# A nanobody against 4-hydroxy-3-methylbut-2-en-1-yl diphosphate synthase

The surface this nanobody covers consists of two helical stretches and a loop, with glutamates scattered among nonpolar side chains. It belongs to 4-hydroxy-3-methylbut-2-en-1-yl diphosphate synthase from Streptomyces, and the sequence may represent just one domain. Every structure and shift in binding here is a computed prediction, not an observation.

Target sequence: MDVYKLAEEVTAGLTGMEVPLRVAVMGCVVNGPGEAREADLGVASGNGKGQIFVKGEVIKTVPESKIVETLIEEAMKLAEQMEADGVASGEPATGTPTVTVS

Starting nanobody: QVQLQESGGGLVQAGGSLRLSCAASGHTLSIKIMGWFRQAPGKEREFVGAIKLYGDKTSYADSVKDRFTISRDNAKNTVYLEMNNLKPEDTAVYYCAASNGAYRVSGFRENIDYWGQGTQVTVSS

Co-folded model of the target and the binder:
Amino acid sequence: MDVYKLAEEVTAGLTGMEVPLRVAVMGCVVNGPGEAREADLGVASGNGKGQIFVKGEVIKTVPESKIVETLIEEAMKLAEQMEADGVASGEPATGTPTVTVS
Amino acid sequence: QVQLQESGGGLVQAGGSLRLSCAASGHTLSIKIMGWFRQAPGKEREFVGAIKLYGDKTSYADSVKDRFTISRDNAKNTVYLEMNNLKPEDTAVYYCAASNGAYRVSGFRENIDYWGQGTQVTVSS
Repeated sequence: MDVYKLAEEVTAGLTGMEVPLRVAVMGCVVNGPGEAREADLGVASGNGKGQIFVKGEVIKTVPESKIVETLIEEAMKLAEQMEADGVASGEPATGTPTVTVS
Repeated sequence: QVQLQESGGGLVQAGGSLRLSCAASGHTLSIKIMGWFRQAPGKEREFVGAIKLYGDKTSYADSVKDRFTISRDNAKNTVYLEMNNLKPEDTAVYYCAASNGAYRVSGFRENIDYWGQGTQVTVSS
């Protein structure tokens, strides 16, 4: 698994989103799920699979081929929630997603 | 760049059905919503419906709700418009549309970056 290619694909899929999501992409050899807990959304990739984390909790494990699709889907859900929260509070979130590799 | 190619238009009797296809090619990874618009002679182009490509949420204009269904096949980079119980009022050129990066239906409808060439649908009474 090329974690840098995965991060590039995730970054491309997040293009155009106007929410400050912190997204962590981690290789199984270098890092474990703990670092994904400090991001809004992330994946720990290894052994042909990815563990998807949202706000520090594993929500599902998917095949490697579904990692990018799943992350973008979850990012869109989080963006909808953040927009709803911003409307309710009158302080909409600003910024764009960031993707980190570890 | 993204290219969109519609197919499946034609002549159909009222009450009939048609399925339109739109194949996307090029740099499509940032495309998160695709949709359909239509333009009848002498009228402005109007929104028909859209689908979020991640999660399968759909949105439809009131005039076609319950008659039209949008679906997707991400492996083929294709979206479909299944039109049922067609009426003469549905006669129009149907356009596939995509936006670079839009992830909300409102943002999509306001910022279309790519259009197909259109496919004619004619519904006879």

Numbering runs sequentially along each chain and follows no antibody scheme. Each variant is made from, and compared with, the parent, meaning the best design so far. Changes are always in the binder.

## p.His27Leu

Binder His27, in CDR1, has no steady hold on the target. Does p.His27Leu bind more tightly than the parent?

No, it is predicted to bind about as tightly. Leucine finds no partner either, which probably explains the indifference, although binder Tyr103 loses touch with target Met76. The parent stays.

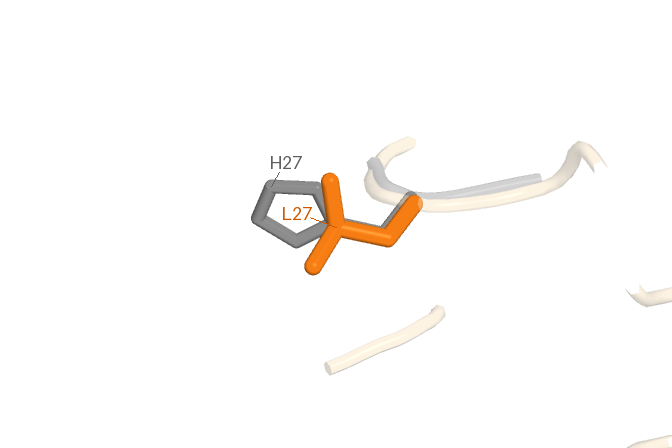
The p.His27Leu site, with no target residue near enough to draw; close-ups show old side chains gray, new ones orange and target residues blue. In every panel, a dashed line is a polar contact in that particular model; the discussion ignores those that don't recur across predictions.

## p.Leu29Asn, p.Ser30Trp and p.Tyr54Val

In CDR1, Leu29 rests on target Glu9 and Ala12, and Ser30 on Thr15. CDR2's Tyr54 lies across target Glu69, Ile72, Glu73 and Met76. Do these changes help, hurt or do neither?

They hurt predicted binding badly. No reliable pose emerges. Valine plausibly covers too little of the helix, but any of the three could be responsible.

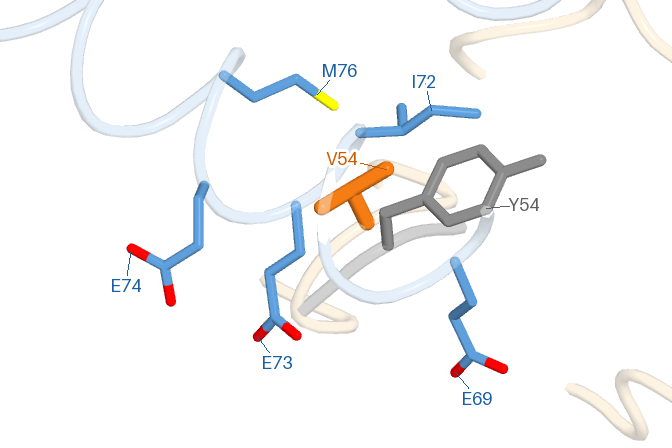
p.Tyr54Val laid onto the parent's pose, near target Glu69, Ile72, Glu73 and Met76.

## p.Leu29Phe, p.Ser30Ile and p.Tyr54Lys

The same binder residues, touching the target's first helix, loop and second helix respectively, take different replacements. Is binding tightened or loosened?

Greatly loosened, by the look of the prediction, and the binder's placement is uncertain. Lysine could pair with nearby glutamates but lacks a ring's broad face, one possible cause among three.

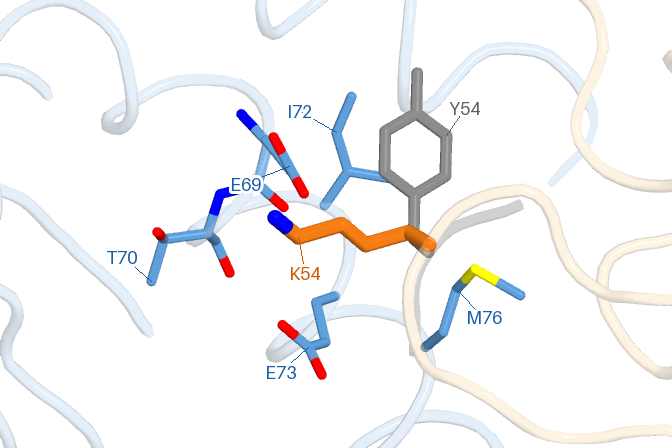
p.Tyr54Lys laid onto the parent's pose, beside target Glu69, Ile72 and Glu73.

## p.Lys52Gln and p.Tyr103Phe

CDR2's Lys52 touches target Met76 and forms a salt bridge with Glu80. CDR3's Tyr103 contacts target Gly16, Met17 and Met76, and hydrogen-bonds to Glu83 and the Glu18 backbone. Does this pair make the binder stick better?

No, it makes predicted binding worse. Gln52 keeps Met76 but loses the salt bridge, while Phe103 shifts to target Ala79 and Glu80 without hydrogen bonds. Either loss of polar contact could matter.

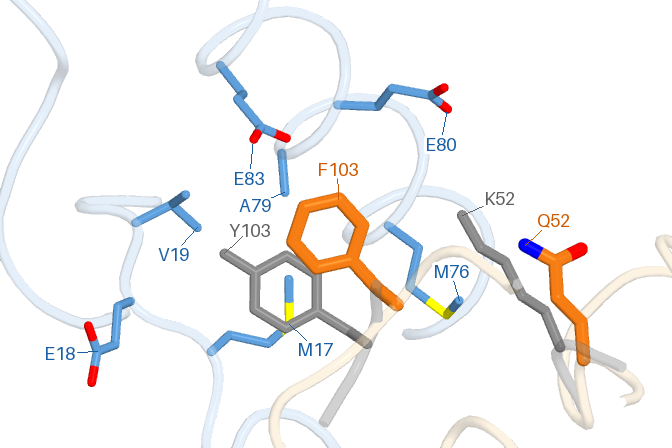
p.Lys52Gln and p.Tyr103Phe, with target Glu18, Met76, Ala79, Glu80 and Glu83.

## p.Ser30Phe and p.Gly55Gln

Binder Ser30 touches target Thr15, and CDR2's Gly55 grazes Glu73. Does this variant bind more tightly?

No, modelled binding is about the same. Phe30 meets target Ala12, Gly13 and Ile72, while Gln55 reaches Met76 and hydrogen-bonds to Glu80. However, binder Leu29 trades Glu9 and Ala12 for Val68 and Glu69, and binder Lys32 leaves Leu14. Gains and losses may cancel, and neither change is kept.

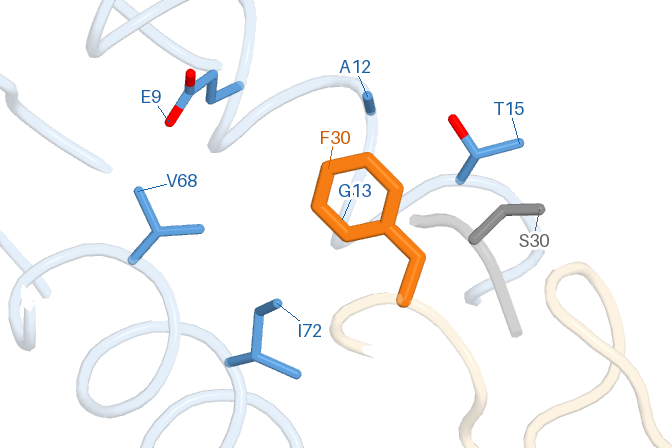
p.Ser30Phe, with target Ala12, Gly13, Thr15 and Ile72.

## p.Tyr54Gly and p.Tyr103Phe

Binder Tyr54 covers the target's second helix, and Tyr103 hydrogen-bonds to target Glu18 and Glu83. Does this combination help or hurt?

It hurts severely in the prediction, leaving no dependable pose. Phe103 appeared earlier with a milder setback, so suspicion falls on glycine, which removes a whole ring and makes CDR2 more flexible.

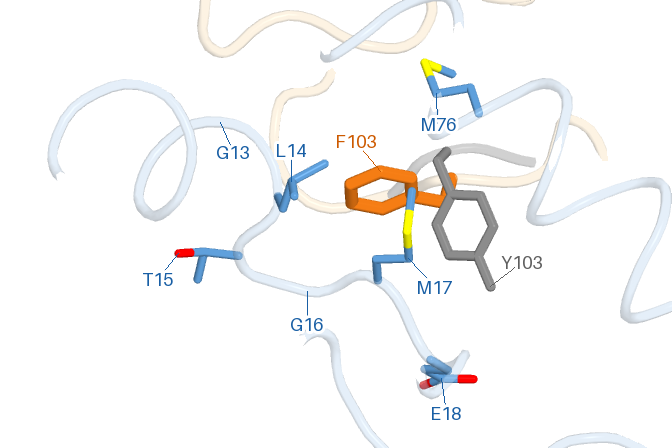
p.Tyr103Phe, with target Gly16, Met17, Glu18 and Met76.

## p.Ser30Leu, p.Lys32Gln and p.Tyr54Leu

Binder Ser30 touches Thr15, and Tyr54 the second helix. CDR1's Lys32 hydrogen-bonds to the backbone of target Gly13 and Thr15 while lying against Leu14, Met17 and Met76. Do these changes tighten or loosen binding?

They loosen it sharply, as computed, and the pose is unresolved. Shorter, uncharged glutamine may serve those backbone carbonyls poorly, but the simultaneous loss of Tyr54 obscures the cause.

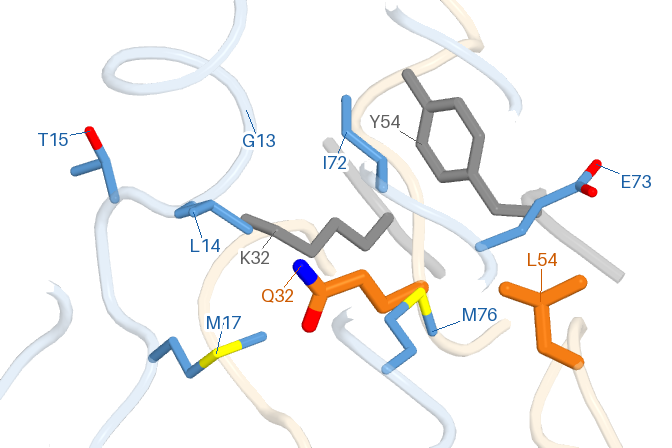
p.Lys32Gln and p.Tyr54Leu, with target Gly13, Thr15, Ile72 and Met76.

## p.Tyr103Arg and p.Arg104Tyr

Binder Tyr103 and Arg104 both engage target Glu18 and Glu83, the arginine through salt bridges. Does swapping them improve binding?

No, predicted binding becomes far worse, with no trustworthy arrangement of the chains. Net charge is unchanged, so the placement of these side chains probably matters in this parent.

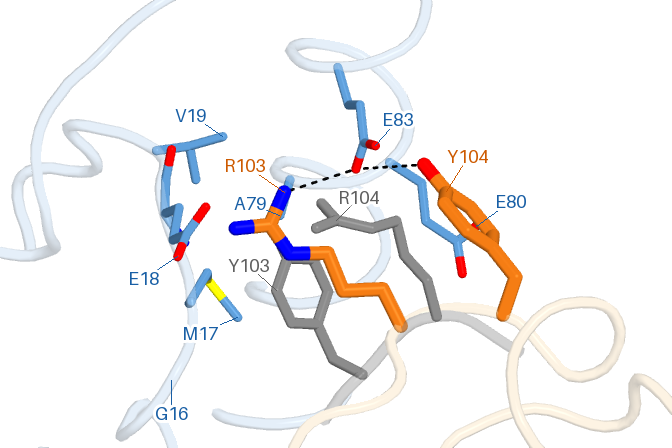
p.Tyr103Arg and p.Arg104Tyr, with target Met17, Glu18, Glu80 and Glu83.

## p.Ser30Asp and p.Gly101Asn

Binder Ser30 contacts target Thr15, and CDR3's Gly101 brushes Thr15, Gly16 and Met17. Is this variant a tighter binder?

No, it is predicted to be much weaker, and cannot be placed confidently. Aspartate brings negative charge toward an acidic surface, and asparagine may crowd the target loop; either could contribute.

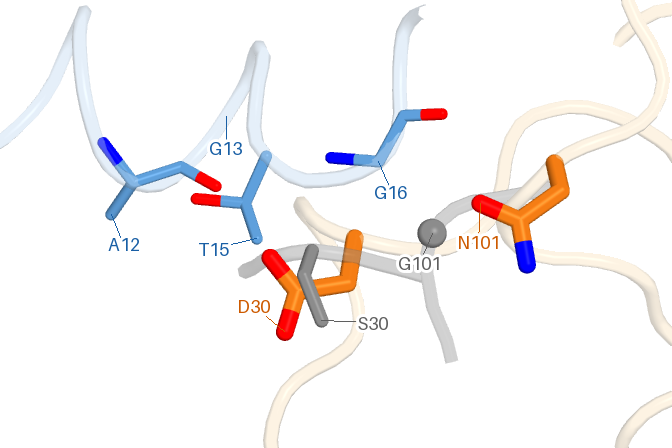
p.Ser30Asp and p.Gly101Asn, with target Ala12, Gly13, Thr15 and Gly16.

## p.Asn100Leu and p.Ala102Pro

Neither Asn100 nor Ala102, both in CDR3, contacts the target steadily. Do these changes help, hurt or do neither?

They help predicted binding, and this variant becomes the parent. Leu100 skims target Thr15, Gly16 and Met17, Pro102 has no steady partner, and binder Arg104 gains contact with Glu80. These modest contacts explain little. Proline may stiffen CDR3 in a useful shape, though its effect is not separated from leucine's.

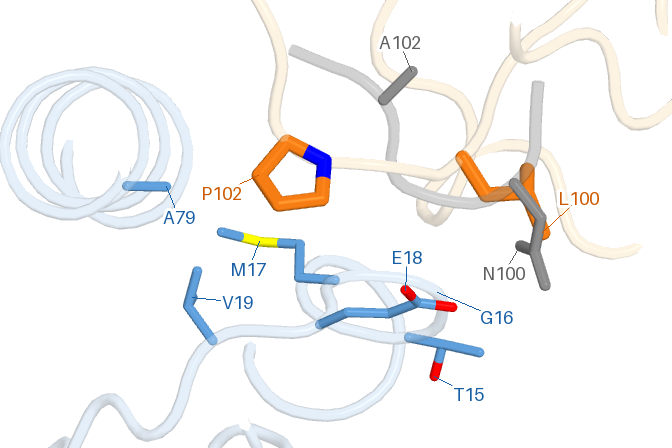
p.Asn100Leu and p.Ala102Pro, with the old binder laid onto the new pose near target Thr15, Gly16 and Met17.

## p.Tyr54Arg

Binder Tyr54 spans target Glu69, Ile72, Glu73 and Met76. With arginine there, is binding tightened or loosened?

Loosened greatly, the prediction suggests, with no convincing pose. This lone change shows that position 54 matters in itself. Opposite charge apparently cannot replace a flat ring lying on Ile72 and the nonpolar stems of the glutamates.

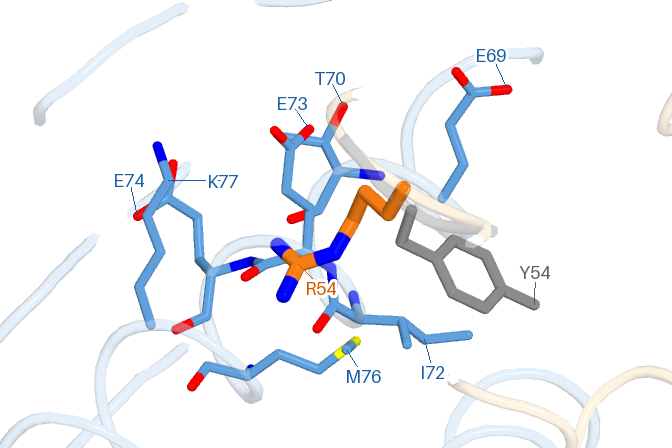
p.Tyr54Arg laid onto the parent's pose, near target Glu69, Ile72, Glu73 and Met76.

## p.Leu29Phe and p.Gly55Thr

Binder Leu29 sits against target Glu9 and Ala12, while Gly55 only just reaches Glu73. Does this pair make the binder stick better?

No, expected binding is far worse, and the docking is uncertain. Phenylalanine may be too bulky against the first helix. Alternatively, branched threonine may strain a CDR2 turn that accepted glutamine.

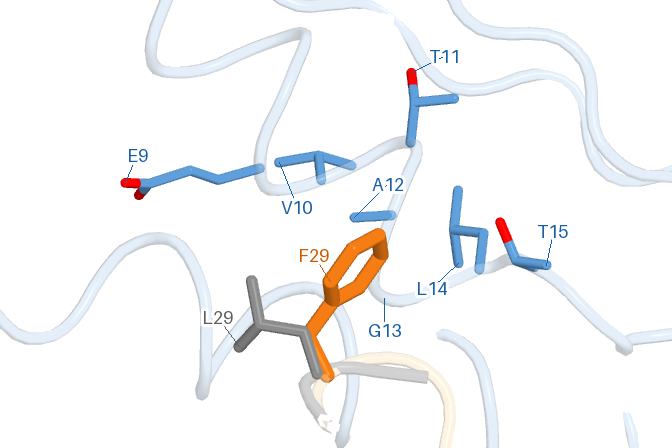
p.Leu29Phe laid onto the parent's pose, near target Glu9, Ala12 and Gly13.

## p.Leu29Ile

Binder Leu29 again starts against target Glu9 and Ala12. Does its isomer bind more tightly?

Yes, more tightly in the prediction, so Ile29 is carried forward. It keeps both contacts and adds target Gly13. Elsewhere, binder Tyr103 picks up a hydrogen bond to the Glu18 backbone, and Lys52 loses its salt bridge with Glu80. Branching nearer the backbone probably fits this shallow alanine and glycine surface better.

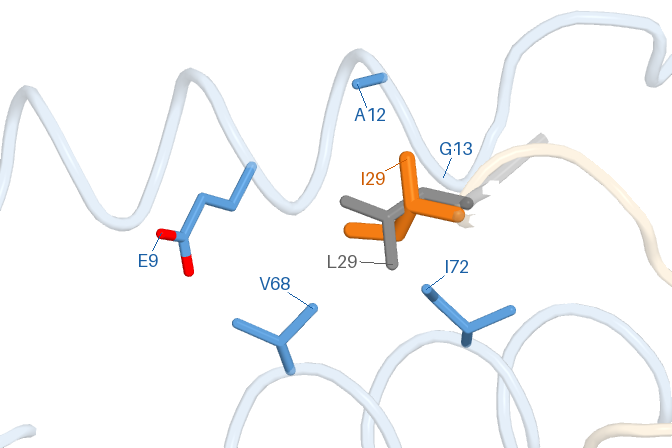
p.Leu29Ile, with target Glu9, Ala12 and Gly13.

## p.Ser30Pro and p.Leu100Ile

Binder Ser30 touches target Thr15, and Leu100 now rests on Gly16. Are these changes helpful, harmful or neutral?

They are very harmful to modelled binding, and no clear pose remains. Proline could distort CDR1, or isoleucine's branch could disturb CDR3 beside the target loop; the pair cannot distinguish these explanations.

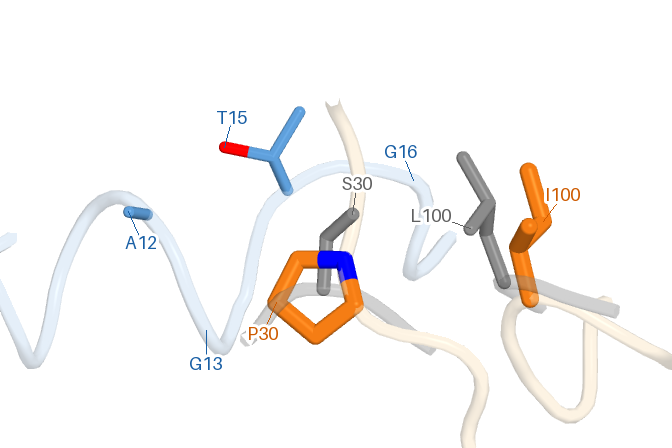
p.Ser30Pro and p.Leu100Ile, with target Gly13, Thr15 and Gly16.

## p.Ile29Leu and p.Glu110Arg

Binder Ile29 covers target Glu9, Ala12 and Gly13, whereas CDR3's Glu110 has no lasting contact. Is binding tightened or loosened?

Loosened, going by the prediction. Leu29 holds only Ala12, and Arg110 finds no partner. This agrees with the earlier preference for isoleucine, although an indirect effect of Arg110 remains possible.

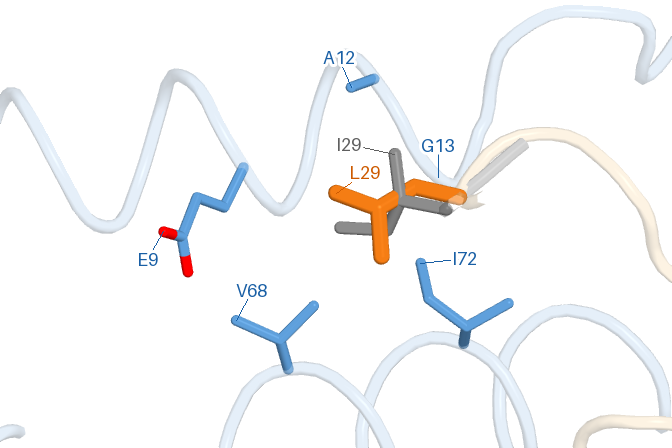
p.Ile29Leu, with target Glu9, Ala12 and Gly13.

## p.Lys52Tyr, p.Tyr103Arg and p.Gly107Arg

Binder Lys52 now touches only target Met76. Tyr103 contacts target Met17, Val19, Ala79 and Glu80 and hydrogen-bonds to the Glu18 backbone, while CDR3's Gly107 has no steady partner. Does this trio improve binding?

Yes, predicted binding improves, and all three enter the parent. Tyr52 lies on Met76 and Glu80, hydrogen-bonding to the latter. Arg103 touches only Glu18, and Arg107 makes no steady contact.

The binder also rearranges: Ile33 reaches Met76, Lys57 forms a salt bridge with Glu80, and Pro102 makes a backbone-to-backbone hydrogen bond with Glu18. Meanwhile Tyr54 leaves Met76, and Arg104 loses Glu80 and its Glu83 salt bridge. Tyrosine's ring and hydroxyl seem suited to the adjacent methionine and glutamate, but no single change can claim the gain.

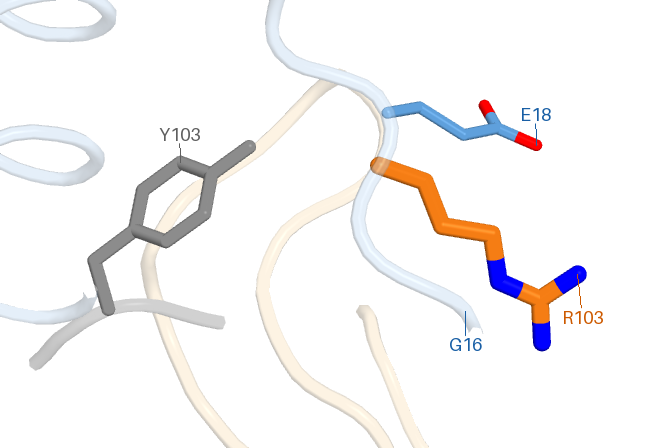
p.Tyr103Arg, with the old binder laid onto the new pose near target Gly16 and Glu18.

## p.Tyr52Lys, p.Leu100Asn and p.Pro102Ala

Binder Tyr52 holds target Met76 and Glu80, and Leu100 touches Gly16. Pro102 now nestles against Met17, Met76 and Ala79 while bonding to the Glu18 backbone. Does restoring the starting residues give tighter binding?

No, computed binding is much weaker. Lys52 keeps Met76 and forms a salt bridge with Glu80, and Arg103 trades Glu18 for a bridge with Glu83. But Asn100 and Ala102 merely graze the target, and binder Ile33 loses Met76 as Tyr54 regains it. The salt bridges apparently cannot repay the lost packing and backbone bond.

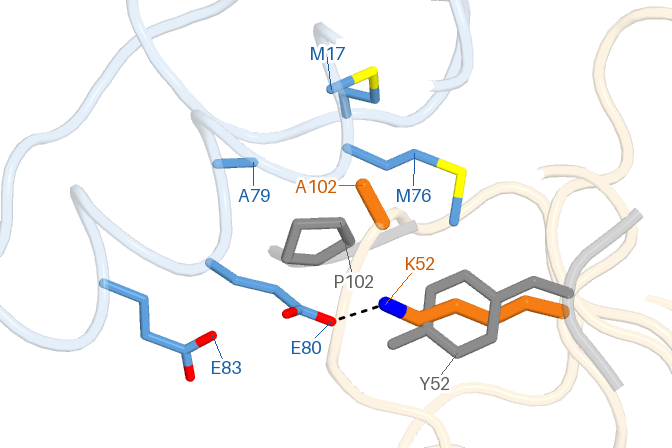
p.Pro102Ala and p.Tyr52Lys, with target Met17, Met76, Ala79 and Glu80.

## p.Tyr52Ala, p.Leu100Gln and p.Pro102Ala

The same binder trio starts on target Met76 and Glu80, on Gly16, and on the patch around Met17, respectively. Do these replacements help or hurt?

They hurt predicted binding greatly. Ala52 has no steady contact, Gln100 skims the loop, and Ala102 scarcely reaches Met76. Binder Ile33 loses Met76 and Lys57 its salt bridge. Tyr54 returns to Met76 and Arg103 shifts to Ala79 and the Glu18 backbone, but these seem poor compensation for the uncovered nonpolar surface.

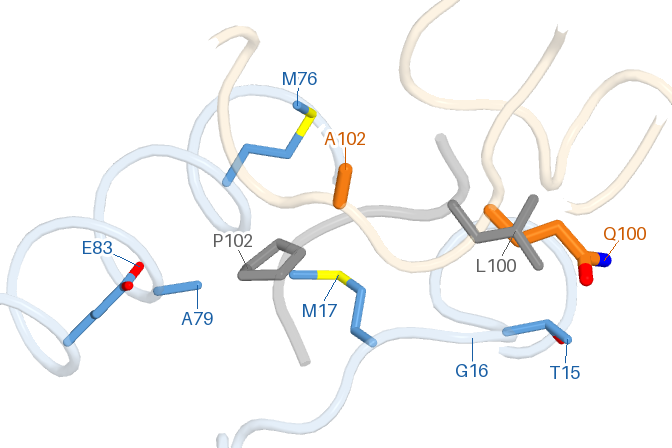
p.Pro102Ala and p.Leu100Gln, with target Gly16, Met17, Met76 and Ala79.

## p.Tyr54Arg and p.Arg104Thr

Binder Tyr54 lies on target Glu69, Ile72 and Glu73, while Arg104 now only brushes Glu18 and Glu83. Is binding tightened or loosened?

Loosened drastically, by the look of the model, which finds no credible pose. Arginine at 54 did similar damage alone, making it the likelier cause.

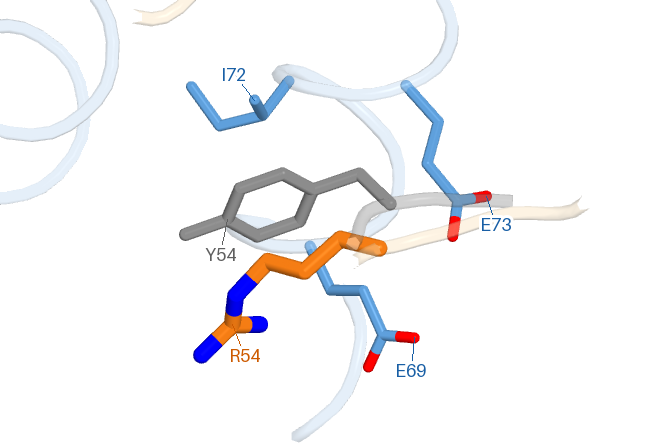
p.Tyr54Arg, with target Glu69, Ile72 and Glu73.

## What this target wants from a binder

The best design carries p.Leu29Ile, p.Lys52Tyr, p.Asn100Leu, p.Ala102Pro, p.Tyr103Arg and p.Gly107Arg. It is predicted to bind far better than the starting nanobody, with moderate confidence in its interface.

Final sequence: QVQLQESGGGLVQAGGSLRLSCAASGHTISIKIMGWFRQAPGKEREFVGAIYLYGDKTSYADSVKDRFTISRDNAKNTVYLEMNNLKPEDTAVYYCAASLGPRRVSRFRENIDYWGQGTQVTVSS

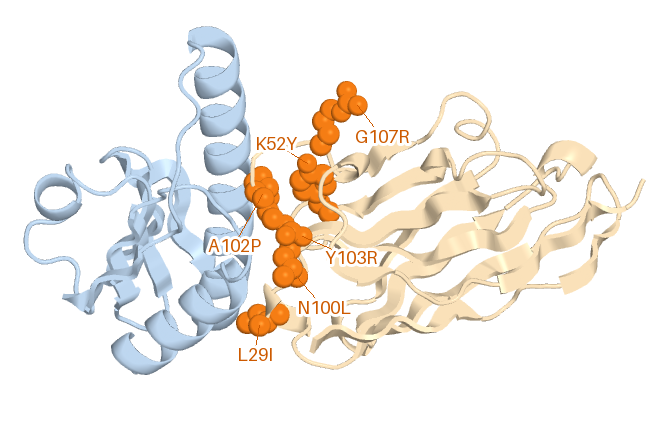
The final complex, target pale blue and binder pale orange, with side chains that differ from the start as orange spheres.

The predictions favor close-fitting side chains on the target's nonpolar patches, supported by hydrogen bonds. The clearest preferences are binder Tyr54, with its ring across target Glu69, Ile72 and Glu73, and compact Ile29 against Ala12 and Gly13. Binder Lys32 links the target's loop backbone to Ile72 and Met76, though it is never tested alone.

Supported only in combination are binder Tyr52 over target Met76 and Glu80, Leu100 on Gly16, and Pro102 among Met17, Met76 and Ala79. Binder Ile33 adds packing on Met76, Lys57 pairs with Glu80, and Arg103 touches Glu18, although arginine's value there may depend on its neighbors.

The predictions disfavor replacing Tyr54, stripping the packing from positions 52, 100 and 102 together, and trading an aromatic ring at 54 for positive charge simply because glutamates lie nearby.